# Designing a nanobody against a Ppx/GppA phosphatase domain protein

The target is the Ppx/GppA phosphatase N-terminal domain-containing protein from an Armatimonadota bacterium.

Target sequence: MRVGVIDIGSNSVLLLVGERVESGWRILIDTARITRLGEGFSAEQRLQPQAIERTLQAIDEYLSICRALKVERVIAVATAVVREARNQEAFVNAVRQRLSASSPAGSTNPPPPPQDAC

Starting nanobody (VHH), numbered sequentially along the chain: QVQLQESGGGLVQAGGSLRLSCAASGRISSLKLMGWFRQAPGKEREFVATVILRVDAPVYADFVKGRFTLSRDNAKNMVYLQMNSLKPEDTAVYYCGASRSTRGFFDSDGWQYWGQGTQVTVSS

This is the structural model for those sequences.
Amino acid sequence: MRVGVIDIGSNSVLLLVGERVESGWRILIDTARITRLGEGFSAEQRLQPQAIERTLQAIDEYLSICRALKVERVIAVATAVVREARNQEAFVNAVRQRLSASSPAGSTNPPPPPQDAC
Amino acid sequence: QVQLQESGGGLVQAGGSLRLSCAASGRISSLKLMGWFRQAPGKEREFVATVILRVDAPVYADFVKGRFTLSRDNAKNMVYLQMNSLKPEDTAVYYCGASRSTRGFFDSDGWQYWGQGTQVTVSS
Repeated sequence: MRVGVIDIGSNSVLLLVGERVESGWRILIDTARITRLGEGFSAEQRLQPQAIERTLQAIDEYLSICRALKVERVIAVATAVVREARNQEAFVNAVRQRLSASSPAGSTNPPPPPQDAC
Repeated sequence: QVQLQESGGGLVQAGGSLRLSCAASGRISSLKLMGWFRQAPGKEREFVATVILRVDAPVYADFVKGRFTLSRDNAKNMVYLQMNSLKPEDTAVYYCGASRSTRGFFDSDGWQYWGQGTQVTVSS
């Protein structure tokens, strides 16, 4: 059983892929990309279009790793900048759509995520 | 403490094929990634393909679109890149890389060991 966690931060997007083994969890992938999703945020409390594009591209690349590893479940977590954004709905929906397209049919038992969302 | 040696580059016409080889030697047991990057003149080194060694899983850049296939011979510590349907835009120096970490998976700056590179030239 393999699980992917995508941590969407204001500066970086991280991917962690773990594999359930008898003794606990084994890390297969731990990687990061600088996307600067929070660039230009403070005055308008809006995610900038270019920052959204960079972030979604990184997520697409991370999902290609998850497909290659036959990951059964991908969990995305987001930082406060996404929760505070006035335009969060469009971004969150774009992320959800990508995650839905990558999910294997019949996956019903999510493993516990690694504790690295902040 | 890891040595990488590429071979198989050359000149080929558009639509043709080449097979790149990379031999790894030295302290290779702790490597997590092996694969290929390329660098065209005036451009940064870009990700092409890598294998996640623990589980023998290949990952490809989007521009590959099934034209390249990465494979291994574990007994000989070899990684191969079969390149088919080559285009002039595939012209670059191809570098074999290896890493003890998955940090910077798509970013050449995150990789520790490199071969000297092999030139691939695709004429129109």

All structures and binding outcomes described here come from computational prediction, and none has been measured.

## The CDR2 and CDR3 loops

Step 1 is R54D + F105G, a variant predicted to have much lower affinity than the starting design, which serves as the first reference. Before the changes, the binder's R54 in CDR2 lies against target R26 and L28, and its F105 in CDR3 rests on target I29, T31 and I65, with a backbone hydrogen bond to T31.

Aspartate reverses the charge at 54, while glycine removes the ring at 105 and makes the backbone more flexible. The variant cannot be placed reliably on the target, so there are no new contacts to inspect. Losing a well-packed ring is a plausible cause, but this step cannot separate the two changes. Neither is kept.

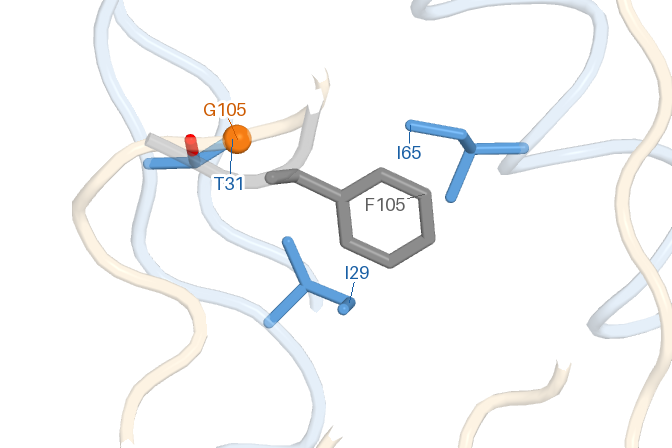
The binder's F105G change, with the old side chain in gray, the new residue in orange and target I29, T31 and I65 in blue. Dashes in these pictures mark polar contacts in a single prediction; a bond that most other predictions lack is treated as absent in the text.

Step 2 is A57R, which I read as a predicted loss for binding. The binder's A57, in CDR2, only grazes A68 and L69 on a target helix. With arginine there, no dependable binding arrangement emerges. A long, charged side chain probably makes a poor partner for this nonpolar patch, where it could lose water without finding an opposite charge. The reference keeps its alanine.

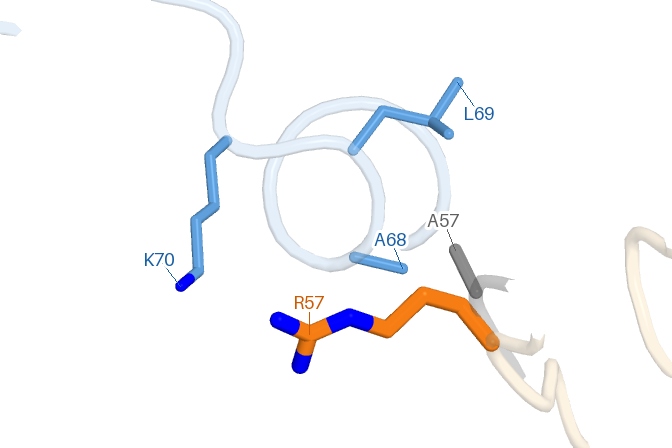
The binder's A57R change, shown with target A68, L69 and K70.

## Aromatic side chains on CDR3

With F106W in step 3, the modelled association with the target deteriorates sharply. The binder's F106 sits against target E61, Y62 and I65 on the helix. Tryptophan is also aromatic, but its double ring is larger and carries a polar NH group. The resulting complex is too uncertain to interpret, so I can only infer that the space suits a phenyl ring and has trouble accepting more. F106 stays.

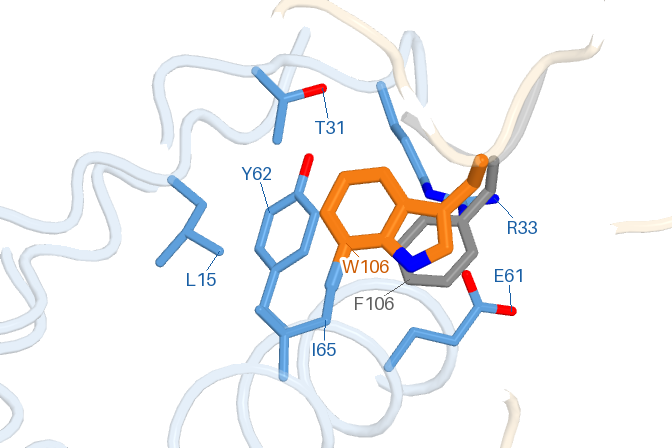
The binder's F106W change among target L15, T31, R33, E61, Y62 and I65.

Step 4, F105I, is classed by the prediction as strongly affinity-lowering. In the reference, the binder's F105 spans two parts of the target, reaching I29 and T31 on a strand and I65 on the helix. The isoleucine variant has no trustworthy position on the target. Isoleucine is hydrophobic too, but it is shorter and branches next to the backbone, which suggests that this site depends on shape and reach as well as on a greasy surface. The change is dropped.

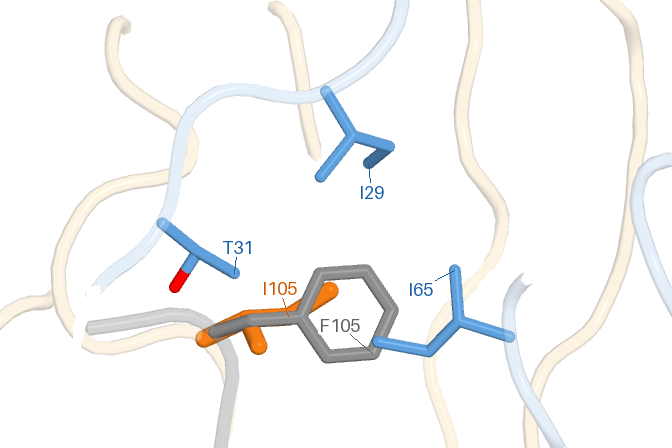
The binder's F105I change beside target I29, T31 and I65.

## Along the target's strand

Step 5 tries R54Q, and the way I see the prediction, it is a gain for binding. The binder's R54 packs against target R26 and L28, which puts two positive charges close together. Glutamine keeps the packing on L28 and no longer leans on R26.

The likely benefit is relief from repulsion, since glutamine is neutral yet long enough to reach the leucine. A residue can touch the target and still carry a cost, so it pays to check the charges around a contact. The design with R54Q becomes the reference.

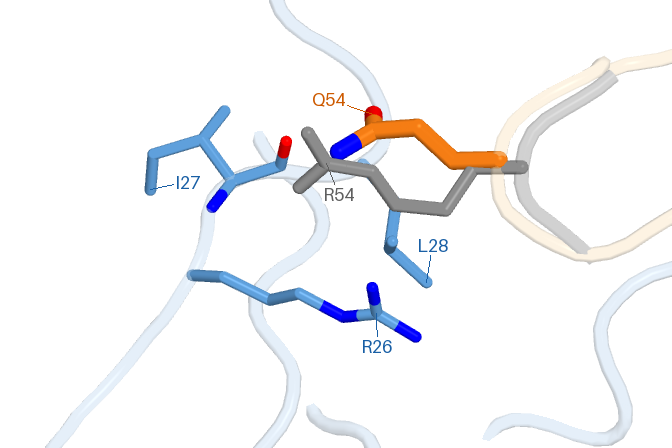
The binder's R54Q change next to target R26, I27 and L28.

With I52L + T102F in step 6, the computed association looks far weaker. In the reference, the binder's I52 in CDR2 contacts target I29 and L69. Its T102 in CDR3 also rests on I29, hydrogen bonds to the backbone of target D30, and uses its own backbone to bond with target T31.

Leucine moves the branch point at 52, and phenylalanine replaces a small hydroxyl-bearing side chain with a bulky ring. Either could disturb the fit around I29, but no reliable complex is available and the blame cannot be divided from this step. Both changes are discarded.

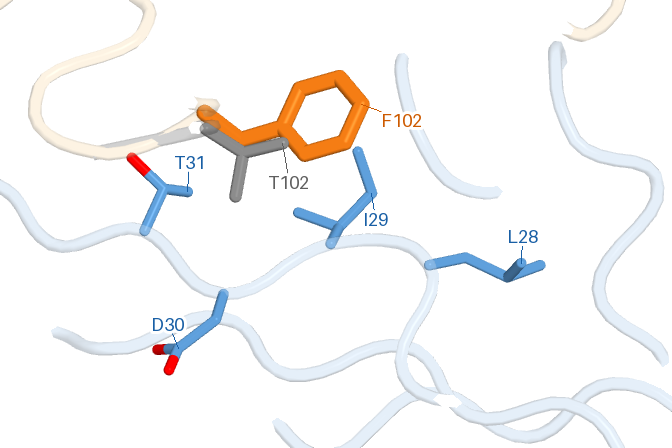
The binder's T102F change, shown with target L28, I29, D30 and T31.

Step 7 makes R103Y, a variant expected to lower affinity by a wide margin. The binder's R103, in CDR3, forms a salt bridge with target D30. Tyrosine gives that up, and in its place come a hydrogen bond between its backbone and that of D30 and packing against target T31 and A32. The new contacts apparently do not make up for the lost charge pair, or the ring may be awkward to accommodate along the strand. The reference is unchanged.

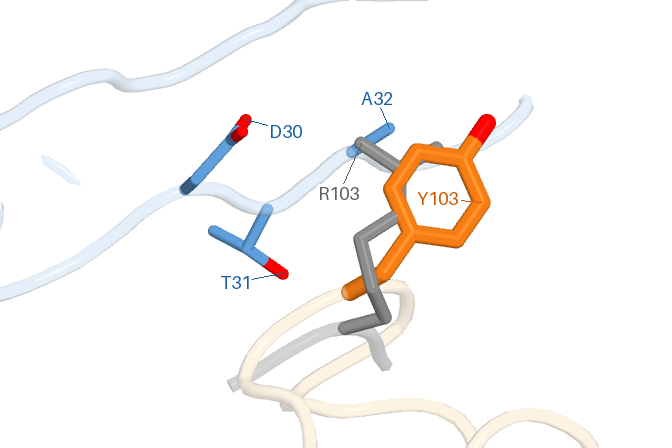
The binder's R103Y change alongside target D30, T31 and A32.

## The end of CDR3

Step 8 is Q112D, which I take as a gain in predicted binding. Position 112 lies near the end of the binder's CDR3, and neither glutamine nor aspartate makes a lasting contact with the target. The contacts therefore do not explain the result. An effect on loop shape or overall charge is possible, though that is speculation. Q112D is carried forward with R54Q.

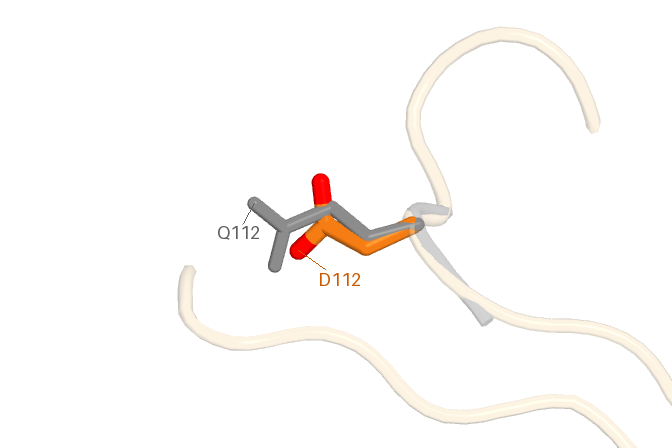
The binder's Q112D change, with no target residue near enough to be drawn.

## Across the strand and helix

With I52L alone in step 9, the binder's predicted hold on the target weakens greatly. The binder's I52 sits between target I29 on the strand and L69 on the helix. Leucine still reaches both and also touches target L28. Elsewhere, however, binder Q54 loses its packing on L28, and binder F106 loses its packing on target Y62.

Leucine and isoleucine have the same atoms, so the difference in branching seems enough to shift how both loops sit. This also shows that I52L is damaging without T102F, whose own effect remains unknown. I52 is retained.

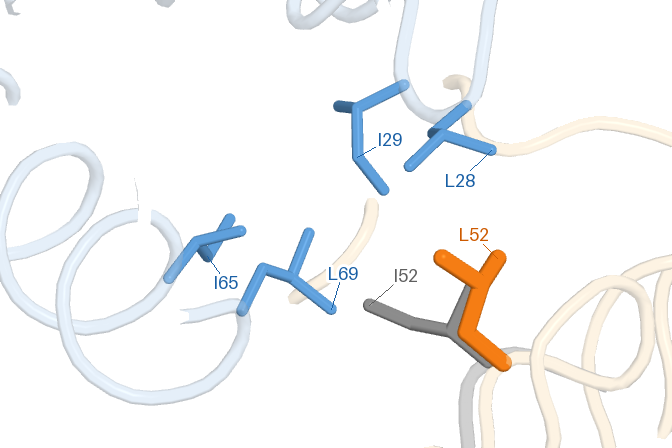
The binder's I52L change among target L28, I29, I65 and L69.

Step 10, R103K, comes out of the calculation as affinity-lowering. Lysine preserves the positive charge of the binder's R103, but the salt bridge to target D30 disappears, and K103 makes a backbone hydrogen bond to target T31 instead. Arginine's broad, flat tip can engage a carboxylate in ways that lysine's amine cannot, so charge alone seems insufficient to reproduce the interaction. Lysine is not adopted.

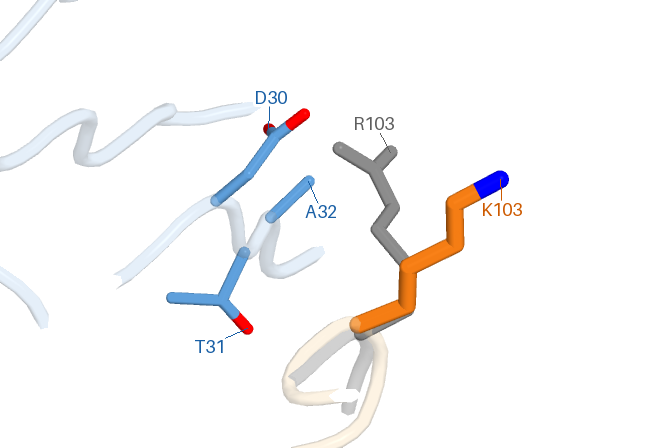
The binder's R103K change beside target D30, T31 and A32.

Step 11 combines A57V + R103S, and to my eye the pair is a predicted win for binding. In the binder's CDR2, A57 merely brushes target A68 and L69, whereas V57 packs against both. In CDR3, serine gives up the salt bridge to target D30, but its backbone hydrogen bonds with the backbones of target D30 and A32, and also bonds to T31.

Valine plausibly fills a nonpolar gap for which arginine was too long and too polar. A small residue at 103 may let the loop lie close along the target strand, much as neighbouring strands pair in a sheet. Neither change is tested alone, so the credit belongs to the pair. Both join R54Q and Q112D in the reference.

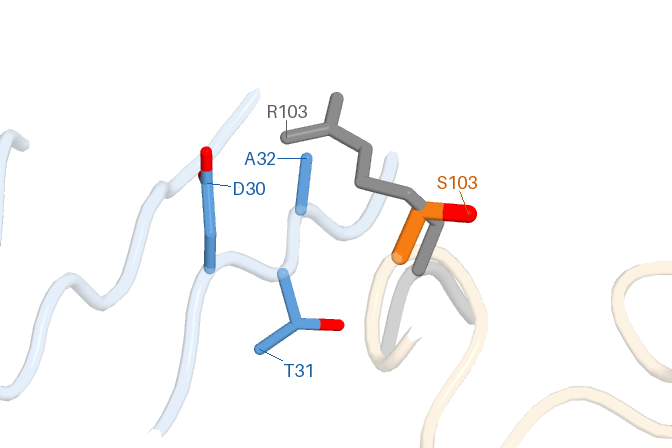
The binder's R103S change, shown with target D30, T31 and A32.

With P58D + F105Y in step 12, the modelled association falls off steeply. The binder's P58, in CDR2, makes only glancing contact with target A68, while F105 still nestles against target I29, T31 and I65. The variant yields no convincing complex.

Aspartate removes proline's backbone restraint and brings a charge near a nonpolar patch. Tyrosine adds a hydroxyl to a ring in largely hydrophobic surroundings. Trouble at 105 would agree with the earlier substitutions there, but P58D could also be responsible. Neither change is kept.

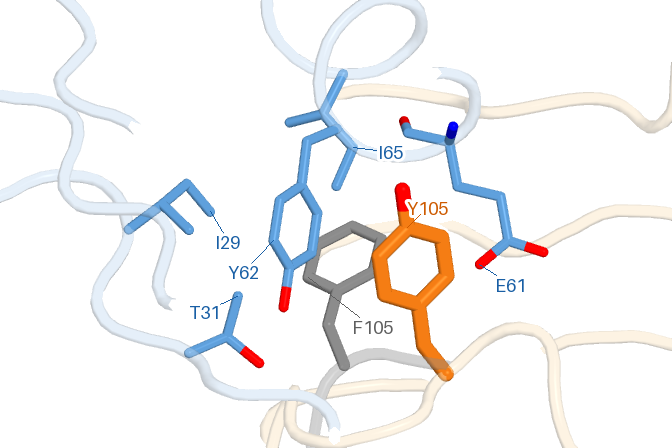
The binder's F105Y change among target I29, T31, E61, Y62 and I65.

Step 13 makes S103Y, which the prediction marks as heavily affinity-lowering. Tyrosine retains the backbone pairing with target D30, but the hydrogen bonds that binder S103 makes to target T31 and A32 give way to packing. The binder's neighbouring G104 picks up a backbone hydrogen bond to T31, evidently without rescuing the design.

Tyrosine has now fared badly against both arginine and serine, so a lost salt bridge cannot be the whole explanation. More likely, it offers neither arginine's charge pairing nor the close backbone fit seen with serine. S103 stays.

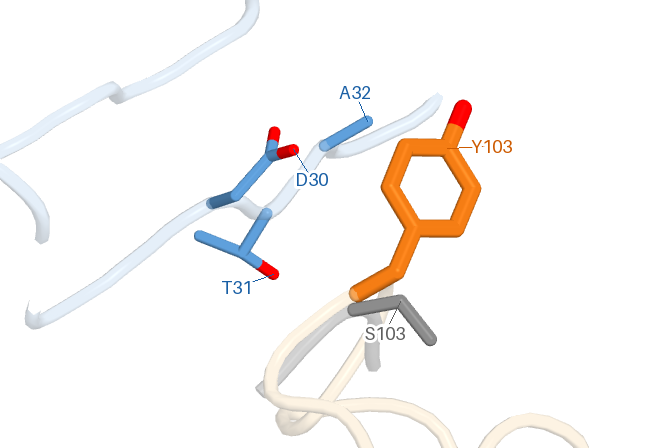
The binder's S103Y change alongside target D30, T31 and A32.

## CDR2 around target L28

Step 14 is Q54D, and as I see it, this is a non-event for predicted binding. The binder's Q54 rests on target L28, while the shorter aspartate only skims target R26, I27 and L28. No salt bridge with R26 appears, although a loose attraction might offset the reduced packing.

Together with step 5, this suggests that the main need at 54 is to avoid a positive charge. It also points to F105G as the likelier culprit in step 1, though the surrounding design has changed since then. The reference keeps Q54.

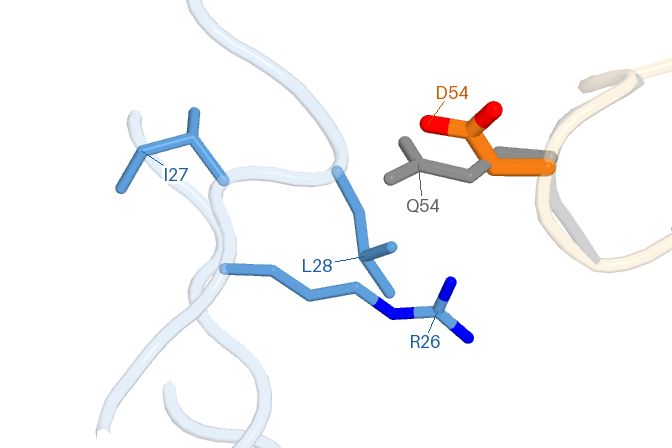
The binder's Q54D change next to target R26, I27 and L28.

With V55A in step 15, the association is predicted to become much poorer. The binder's V55 packs against target L28, and alanine loses that contact, coming only faintly into touch with target R2 and L69. The effects extend to CDR3, where binder S103 loses its backbone bond with target A32, and binder F105 loses both its hydrogen bond and its packing with target T31. Valine seems to act as a brace that helps hold the other loop against the strand. The change is dropped.

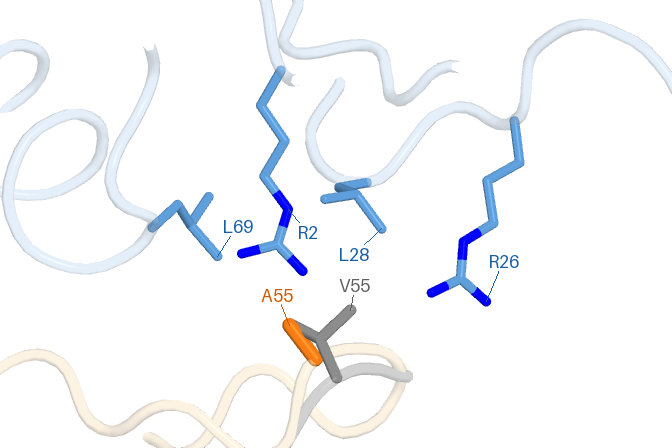
The binder's V55A change, shown with target R2, R26, L28 and L69.

## The whole interface

The best design is the reference reached in step 11, carrying R54Q + A57V + R103S + Q112D. It is predicted to bind far better than the starting nanobody, and its interface is modelled with confidence.

Final sequence: QVQLQESGGGLVQAGGSLRLSCAASGRISSLKLMGWFRQAPGKEREFVATVILQVDVPVYADFVKGRFTLSRDNAKNMVYLQMNSLKPEDTAVYYCGASRSTSGFFDSDGWDYWGQGTQVTVSS

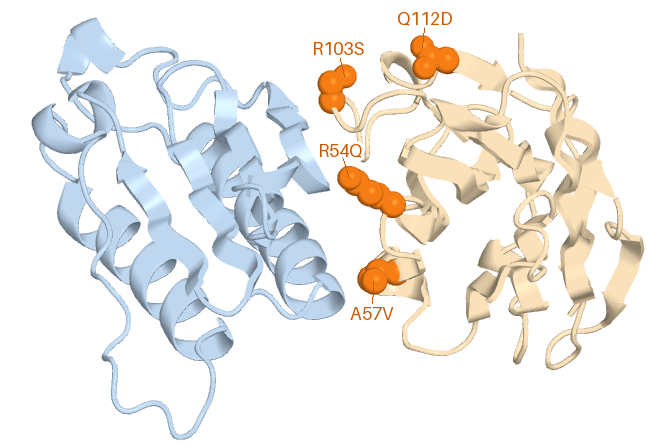
The final complex, with the target in pale blue, the binder in pale orange and the side chains that differ from the start as orange spheres.

The predictions favor a binder that covers the target's hydrophobic strand and helix surface with closely fitted side chains. In CDR2, that means I52 on target I29 and L69, V55 on L28, V57 on A68 and L69, and V59 on I65, although V59 is never varied. In CDR3, it means phenylalanine at 105, against target I29, T31 and I65, and at 106, against target E61, Y62 and I65.

They also favor hydrogen bonding along the target strand from D30 to A32, supplied by binder T102, S103 and the backbone of F105. A small serine at 103 does well, with the caveat that its support comes jointly with V57. Near target R26, binder position 54 is best served by a neutral polar or acidic side chain. Aspartate is preferred to glutamine at 112, for reasons the contacts do not reveal.

The predictions argue against arginine at binder positions 54 and 57, tyrosine or lysine at 103, and trimming V55 to alanine. They also warn against trusting a swap because it looks conservative, since I52L, F105I and F106W all preserve hydrophobic character and each carries a large predicted cost.